The starting design was a 94-residue minibinder directed at a DUF2344 domain-containing protein from Thermanaerovibrio. All structures and binding outcomes described here were computed by a predictive model, not measured.

Target sequence: MGADFVRVRFAYSKRRGACFIPHAELPTLFARAMRRAGLTLELTQGFSPHPKITLGPPLPVGVVGLFEVAEARVSADTLGSFEGVGGHLPQGFGIGPHAPVEGPSPALSKLCSAGEYLIGLAGDGPLEAIPEALGAWDGAHLLRGLDVQGGMVRFFMLEPDSVGPSAVVKHLISMGVASAWSDLVFVRVRLGGWDESRGFLDLLPYDSPWEV

Starting design: MRNLFFRDEDFSDDEWNEMEEIKAKIISEMKKSEKLNPILKKGLGSITYKDFIAIYNFIKKYVKEKFSDSGDFESPEDKKFARALFNMLKNEII

Computed backbone of the complex, before any changes:
Amino acid sequence: MGADFVRVRFAYSKRRGACFIPHAELPTLFARAMRRAGLTLELTQGFSPHPKITLGPPLPVGVVGLFEVAEARVSADTLGSFEGVGGHLPQGFGIGPHAPVEGPSPALSKLCSAGEYLIGLAGDGPLEAIPEALGAWDGAHLLRGLDVQGGMVRFFMLEPDSVGPSAVVKHLISMGVASAWSDLVFVRVRLGGWDESRGFLDLLPYDSPWEV
Amino acid sequence: MRNLFFRDEDFSDDEWNEMEEIKAKIISEMKKSEKLNPILKKGLGSITYKDFIAIYNFIKKYVKEKFSDSGDFESPEDKKFARALFNMLKNEII
């Protein structure tokens, strides 16, 4: 009952000024918010116990996250307090859906085999320069579904634990498409899995209309 | 908050005040919009990628039109100000 801990997967957004909080600070922020909401967190063993919170793949400072994924191990009898967690986070964070993870399940880092991204220009310029540069990129083999959506470039990218927005920005700078990060608006729309026959696989309910 | 993305020290207090005034006007215009006002009312965890694109495009268009109406948008100074304004708006609204 009170000592029965469950692994809970949850989504969160990281927008506005919150996108500048480093990824490494999130476990501390989440632990504080969860405790204030009334959750009891499972701790690691050893001399300096830490809350058992696992983040999805890192997100660079300055990149907006719309549907990031994390997990926490919480006492089952406090799980009803999860809806209050968002109220204890800094401005710019939002809490999305959450669900218990049943039985044996792969580590979150293995489940997050793809991200969905948007890139736009902060200023004027030919947006088509972005997909053109991405086609010449050494990492192009990781890209799926590259197209233009409402004035932004949209794509999926495999292996978000290994290759992320920083590598893309470095390439765009090398190609003269941007001179700095501030020339770009970069968004990770969501994290999930990838199957070549089924495409993108959500890890939690993603309640957004899918347009082609 | 990191100074790298939040503040460019190249701008005067008057320029920063102008950016704040433009932000207030943009928010007012978004509240009048049937498309954008509902997005402003959503919780932060409810924003879709389409909602993000809609706000992004509105802000980008507004900044572009402001400088087009005041003359040549080609000057390096106007481009620098417009980019900083857009990044401030992105970091405070989107």

The binder rested on the target mainly through its third and fourth helices. From helix 3, F52, I53 and Y56 covered a largely hydrophobic strand surface that included target L118, G120, M152, V185 and V187, while binder N57 and K60 hydrogen-bonded to nearby target backbone. Helix 4 placed F86 against target A122 and V185 and paired R83 with target D183. The loop preceding helix 3 and the binder's C-terminus both lay near target R15.

## Step 1: Y56E

Y56E underperformed the starting design in silico by a wide margin. The tyrosine had lain against target G120, M152 and V185 and hydrogen-bonded to the L121 backbone. With glutamate, no reliable complex was predicted, probably because a charged group replaced a ring on a nonpolar surface.

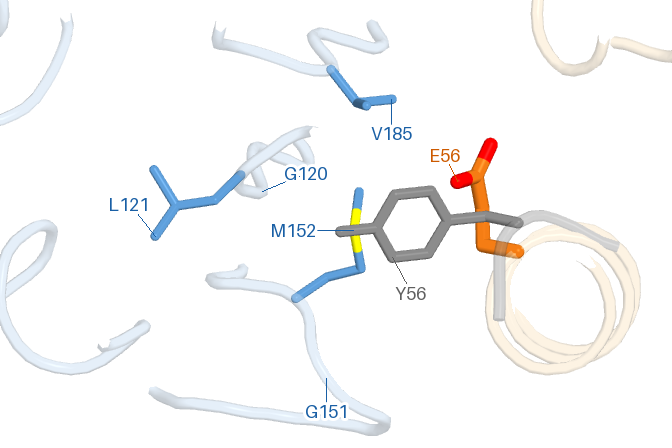
Y56E beside target G120, L121, M152 and V185, with the old side chain gray, the new one orange and target residues blue. Here and below, any dashes link polar atoms that lie close in one sampled model; the text goes by what most predictions agree on, which may be fewer bonds.

## Step 2: F5L/Y56M

F5L/Y56M also fell far behind the parent sequence. Binder loop residue F5 had made no consistent target contact, so loss of the Y56 ring was the likelier reason the binder could not be placed with confidence. Flexible methionine may be a poor substitute for a flat ring, although neither mutation was tested alone.

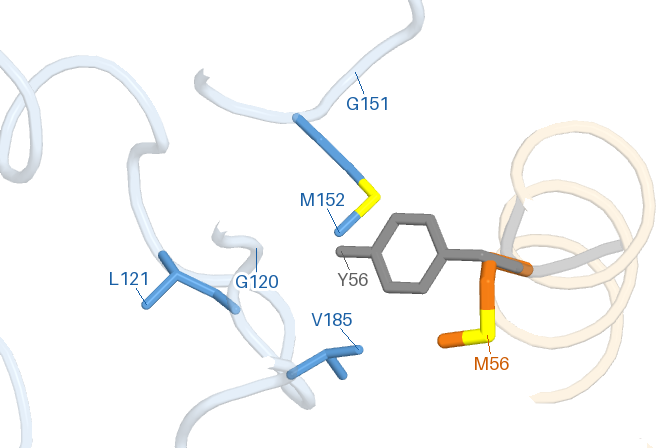
Y56M beside target G120, L121, M152 and V185.

## Step 3: K50R/F86Y

With K50R/F86Y, the design severely underperformed in silico, and its pose became uncertain. K50 in helix 3 had lacked a steady partner, whereas F86 had rested on target A122 and V185. An added hydroxyl may have been hard to bury there, but an effect of K50R could not be excluded.

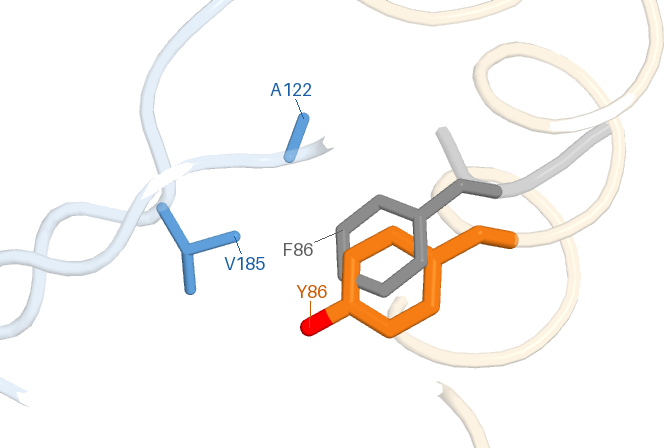
F86Y next to target A122 and V185.

## Step 4: K60Y/F86W

K60Y/F86W fared far worse than the parent sequence, leaving the starting design in place. No dependable pose emerged. The pair removed a lysine that bonded to the backbone of target L121 and G123 and enlarged the ring facing target A122 and V185. Either lost hydrogen bonds or crowding could have been responsible.

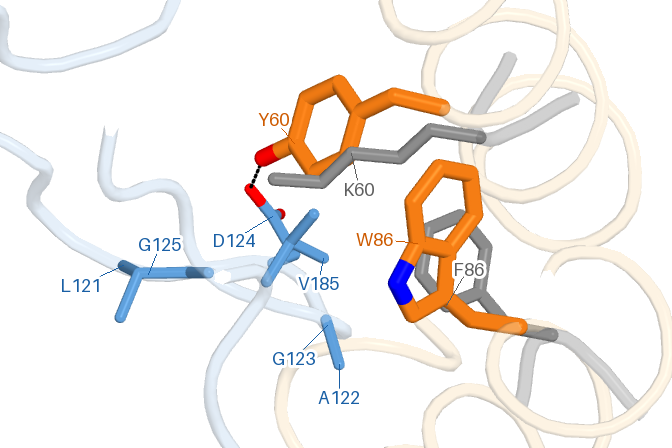
K60Y/F86W near target L121, A122, G123 and V185.

## Step 5: Y56F

Y56F outperformed the starting design in silico and became the parent sequence. Phenylalanine kept the packing against target G120, M152 and V185 without the bond to L121, and binder G45 gained a backbone hydrogen bond to target R15. Together with the glutamate and methionine results, this suggested that the ring mattered and the hydroxyl was dispensable.

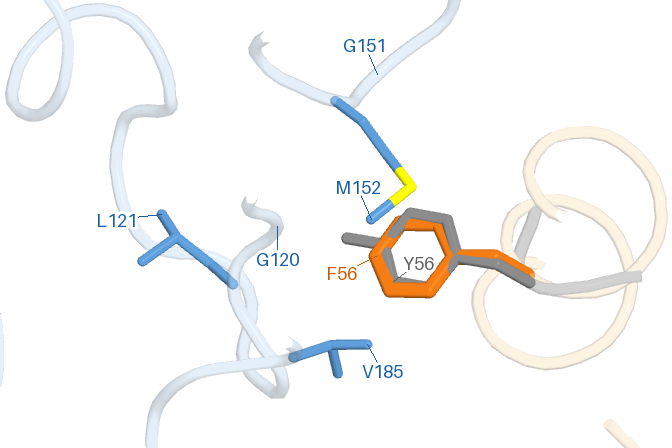
Y56F among target G120, L121, M152 and V185.

## Step 6: Y49P

Y49P performed about as well as the parent sequence and was not kept. In helix 3, the tyrosine had contacted target L118, R154 and V189; proline met L66, V189, P209 and W210. Binder I53 also reached target W210, but the preceding binder loop lost contacts with target R15 and R16, possibly cancelling the gain.

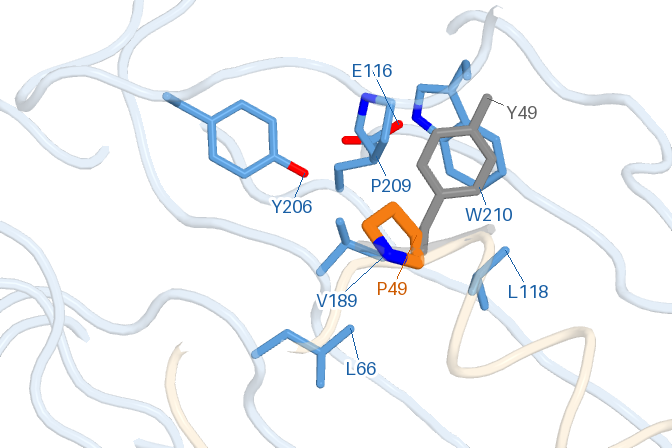
Y49P with target L66, L118, V189, P209 and W210.

## Step 7: L44I

The loop mutation L44I made little difference in silico and was dropped. Like leucine, isoleucine touched target R16 and G92 and bonded through its backbone to S13. It added a backbone bond to target R15 while binder G45 lost one, apparently an even trade.

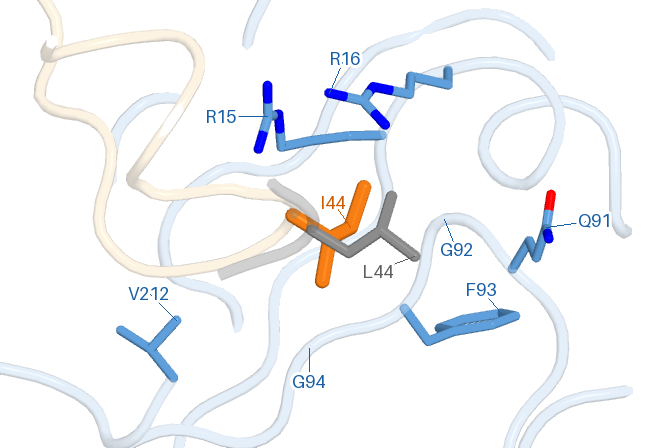
L44I near target R15, R16, G92 and F93.

## Step 8: L44V

L44V likewise roughly matched the parent sequence, which was retained. Valine produced the same exchange of backbone bonds and lay against target R16, G92 and F93. This position seemed to accept aliphatic side chains of differing size and branching.

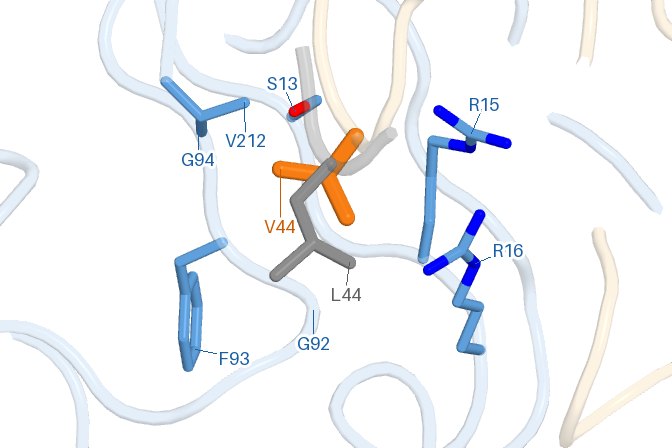
L44V near target S13, R15, R16, G92 and F93.

## Step 9: G45N/Y49P

G45N/Y49P outperformed the parent sequence in silico, and both mutations were carried forward. P49 again met target L66, V189, P209 and W210, and binder K50 and I53 both contacted that tryptophan. N45 only grazed the target, while binder L44 gained a backbone bond to target R15 as binder positions 43 and 45 lost theirs. Because Y49P alone had been neutral, G45N appeared to contribute, at least alongside proline, though its own contacts did not explain how.

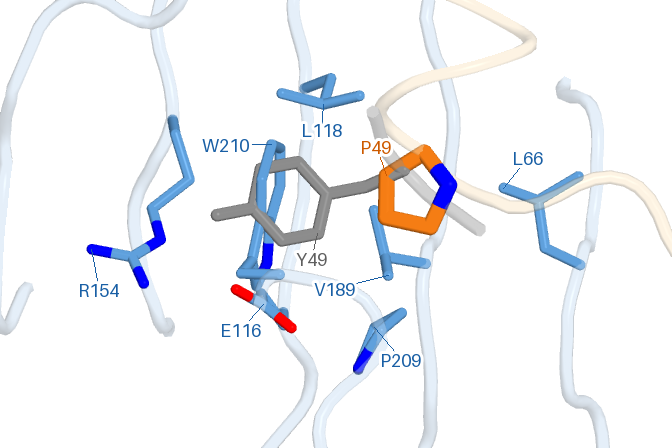
Y49P beside target L66, V189, P209 and W210.

## Step 10: N45S/N87P

N45S/N87P underperformed in silico and was discarded. S45 contacted target G94 and bonded to the I95 backbone, but P87 lost the asparagine's hydrogen bond to target S182, and the salt bridge from binder R83 to target D183 disappeared. Proline may have distorted helix 4, although the two effects were not separated.

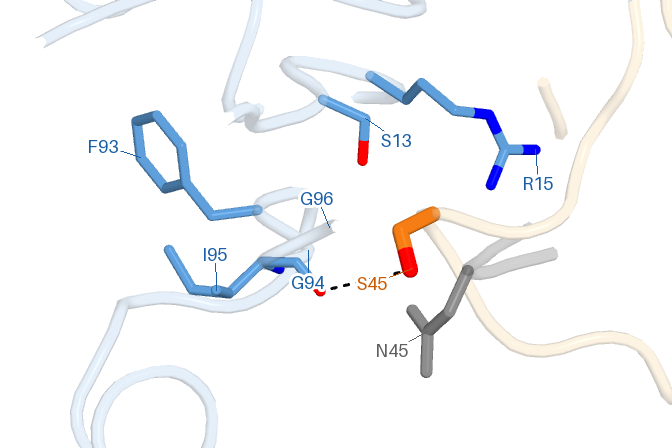
N45S alongside target F93, G94 and I95.

## Step 11: E92K

E92K left the prediction essentially unchanged and was not adopted. Near the end of helix 4, E92 had bonded through its backbone to target R16, which lysine merely brushed. Binder K50 also lost contact with target W210. Neither interaction seemed essential.

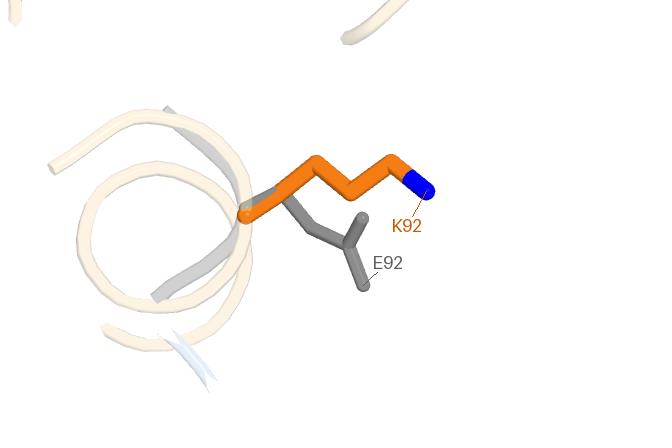
E92K, with no target residue close enough to draw.

## Step 12: I94L

I94L came out level with the parent sequence and was set aside. The terminal residue kept its backbone bond to target R16 and added one to R15, while binder K50 left target W210. Contact through the main chain may explain the indifference to this side-chain swap.

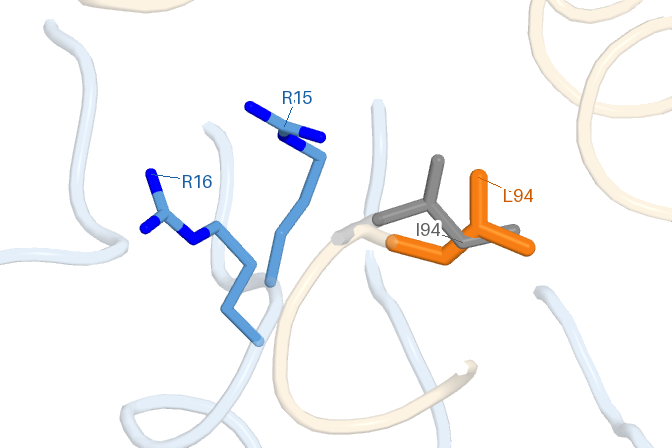
I94L beside target R15 and R16.

## Step 13: F52V

F52V neither outperformed nor underperformed appreciably, so F52 stayed. The ring had covered target V64, M152, V185 and V187; valine touched L66, L118 and M152. New contacts, including binder I47 with target L66 and binder F56 with target L121, may have compensated for the smaller side chain.

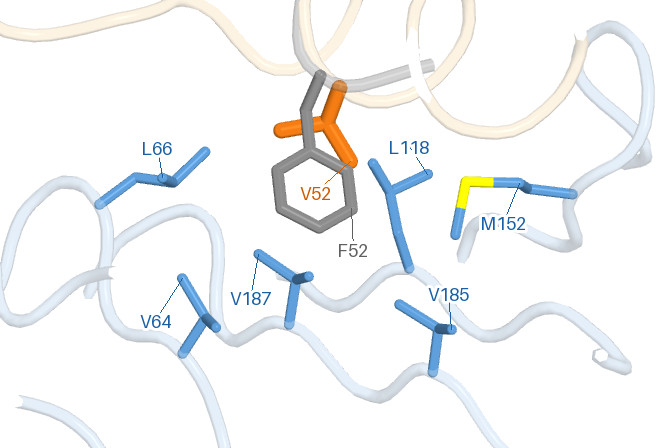
F52V among target V64, L66, L118, M152, V185 and V187.

## Step 14: F6W/N87G

The F6W/N87G variant underperformed the parent sequence in silico and was rejected. In the N-terminal loop, W6 reached target S182, where F6 had made no steady contact, but G87 gave up the hydrogen bond to that serine's backbone. This loss, or glycine's low helix propensity, was a plausible cause, though F6W could also have contributed.

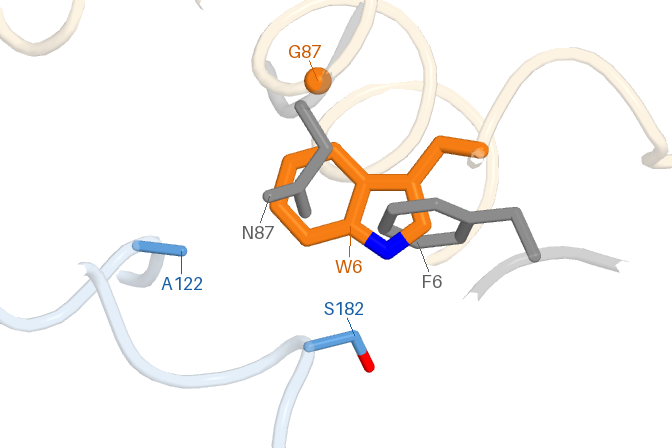
F6W/N87G near target A122 and S182.

## Step 15: N87H

N87H outperformed in silico and entered the parent sequence. Histidine preserved the hydrogen bond to the target S182 backbone and also packed against that residue, a combination that asparagine, proline and glycine had not offered and that may explain the gain. Elsewhere, binder L4 reached target F20, and binder K50 parted from target W210.

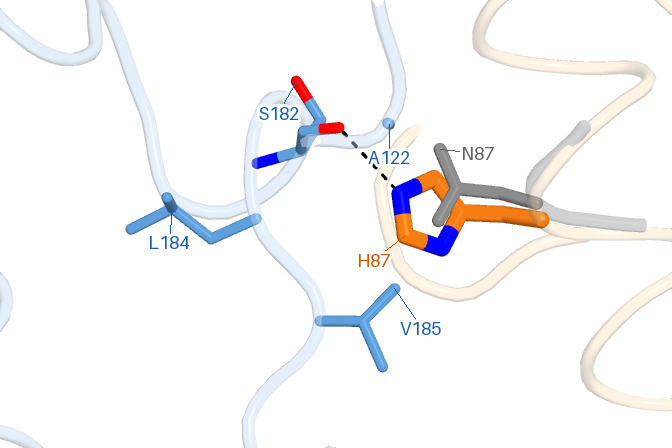
N87H with target A122, S182, L184 and V185.

## Step 16: N91D

N91D brought no clear change and was not retained. Both side chains leaned on target F20 from helix 4, suggesting that their similar shape mattered more than charge. Binder K50 regained its contact with target W210.

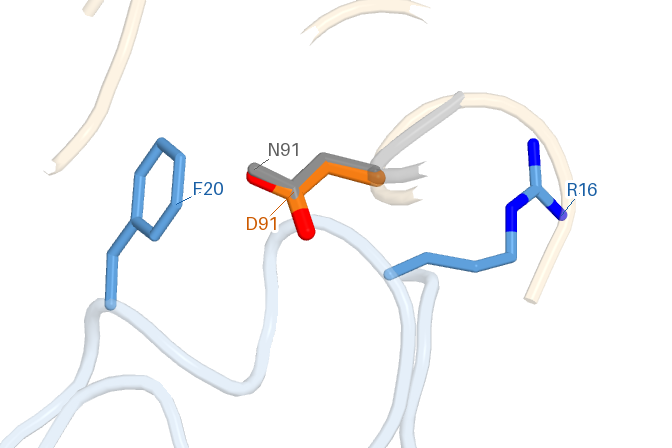
N91D beside target R16 and F20.

## Step 17: P49V

P49V was on a par with the parent sequence in silico, and proline remained. Valine kept the contact with target W210, lost V189 and formed a backbone bond to S208, while binder N45 gained a backbone bond to target R15. The proline ring therefore appeared replaceable.

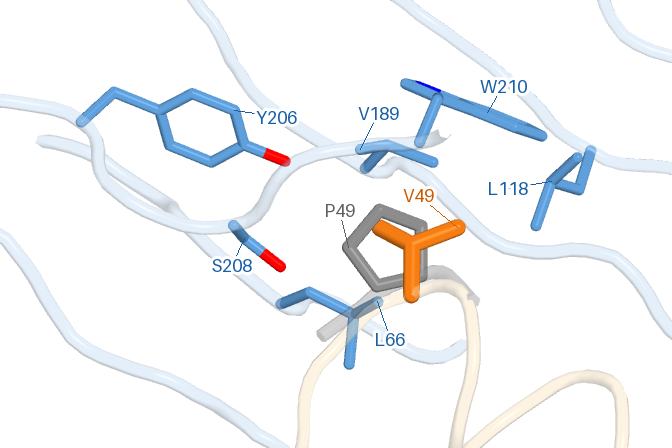
P49V near target V189, S208 and W210.

## Step 18: F73K

F73K had no appreciable effect and was not carried forward. This loop phenylalanine had only skimmed target D124, and lysine found no lasting partner, consistent with a peripheral position.

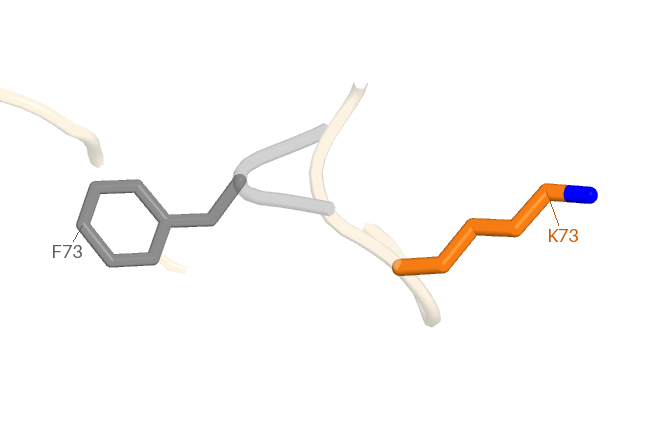
F73K, with the old binder laid onto the new pose and no target residue close enough to draw.

## Final design and target preferences

The best design carried G45N/Y49P/Y56F/N87H. It far outperformed the starting design in silico, and its interface was predicted with confidence.

Final design: MRNLFFRDEDFSDDEWNEMEEIKAKIISEMKKSEKLNPILKKGLNSITPKDFIAIFNFIKKYVKEKFSDSGDFESPEDKKFARALFHMLKNEII

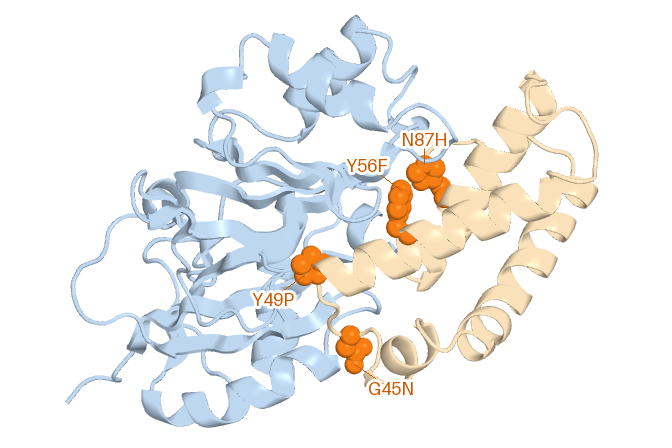
The final complex, with the target pale blue, the binder pale orange and side chains that differ from the start as orange spheres.

The predictions favored a hydrophobic helix face over target L118, G120, M152, V185 and V187, supplied by binder positions 52, 53 and 56. Position 56 did best with phenylalanine, whereas position 52 also accepted valine. Proline or valine at binder position 49 reached target W210, with the gain from proline appearing only alongside binder N45. In helix 4, the preferred residues were F86, against target A122 and V185, and H87, which both bonded to and packed against target S182.

Polar contacts bordered this core: binder N57 and K60 engaged target backbone, and binder K64 and R83 paired with target D124 and D183, although none was tested alone. Binder positions 44, 73, 91, 92 and 94 tolerated the substitutions tried without benefit. The predictions strongly disfavored glutamate at 56. On the weaker evidence of paired mutations, they also argued against methionine at 56, tyrosine at 60, larger or more polar rings at 86, and proline or glycine at 87.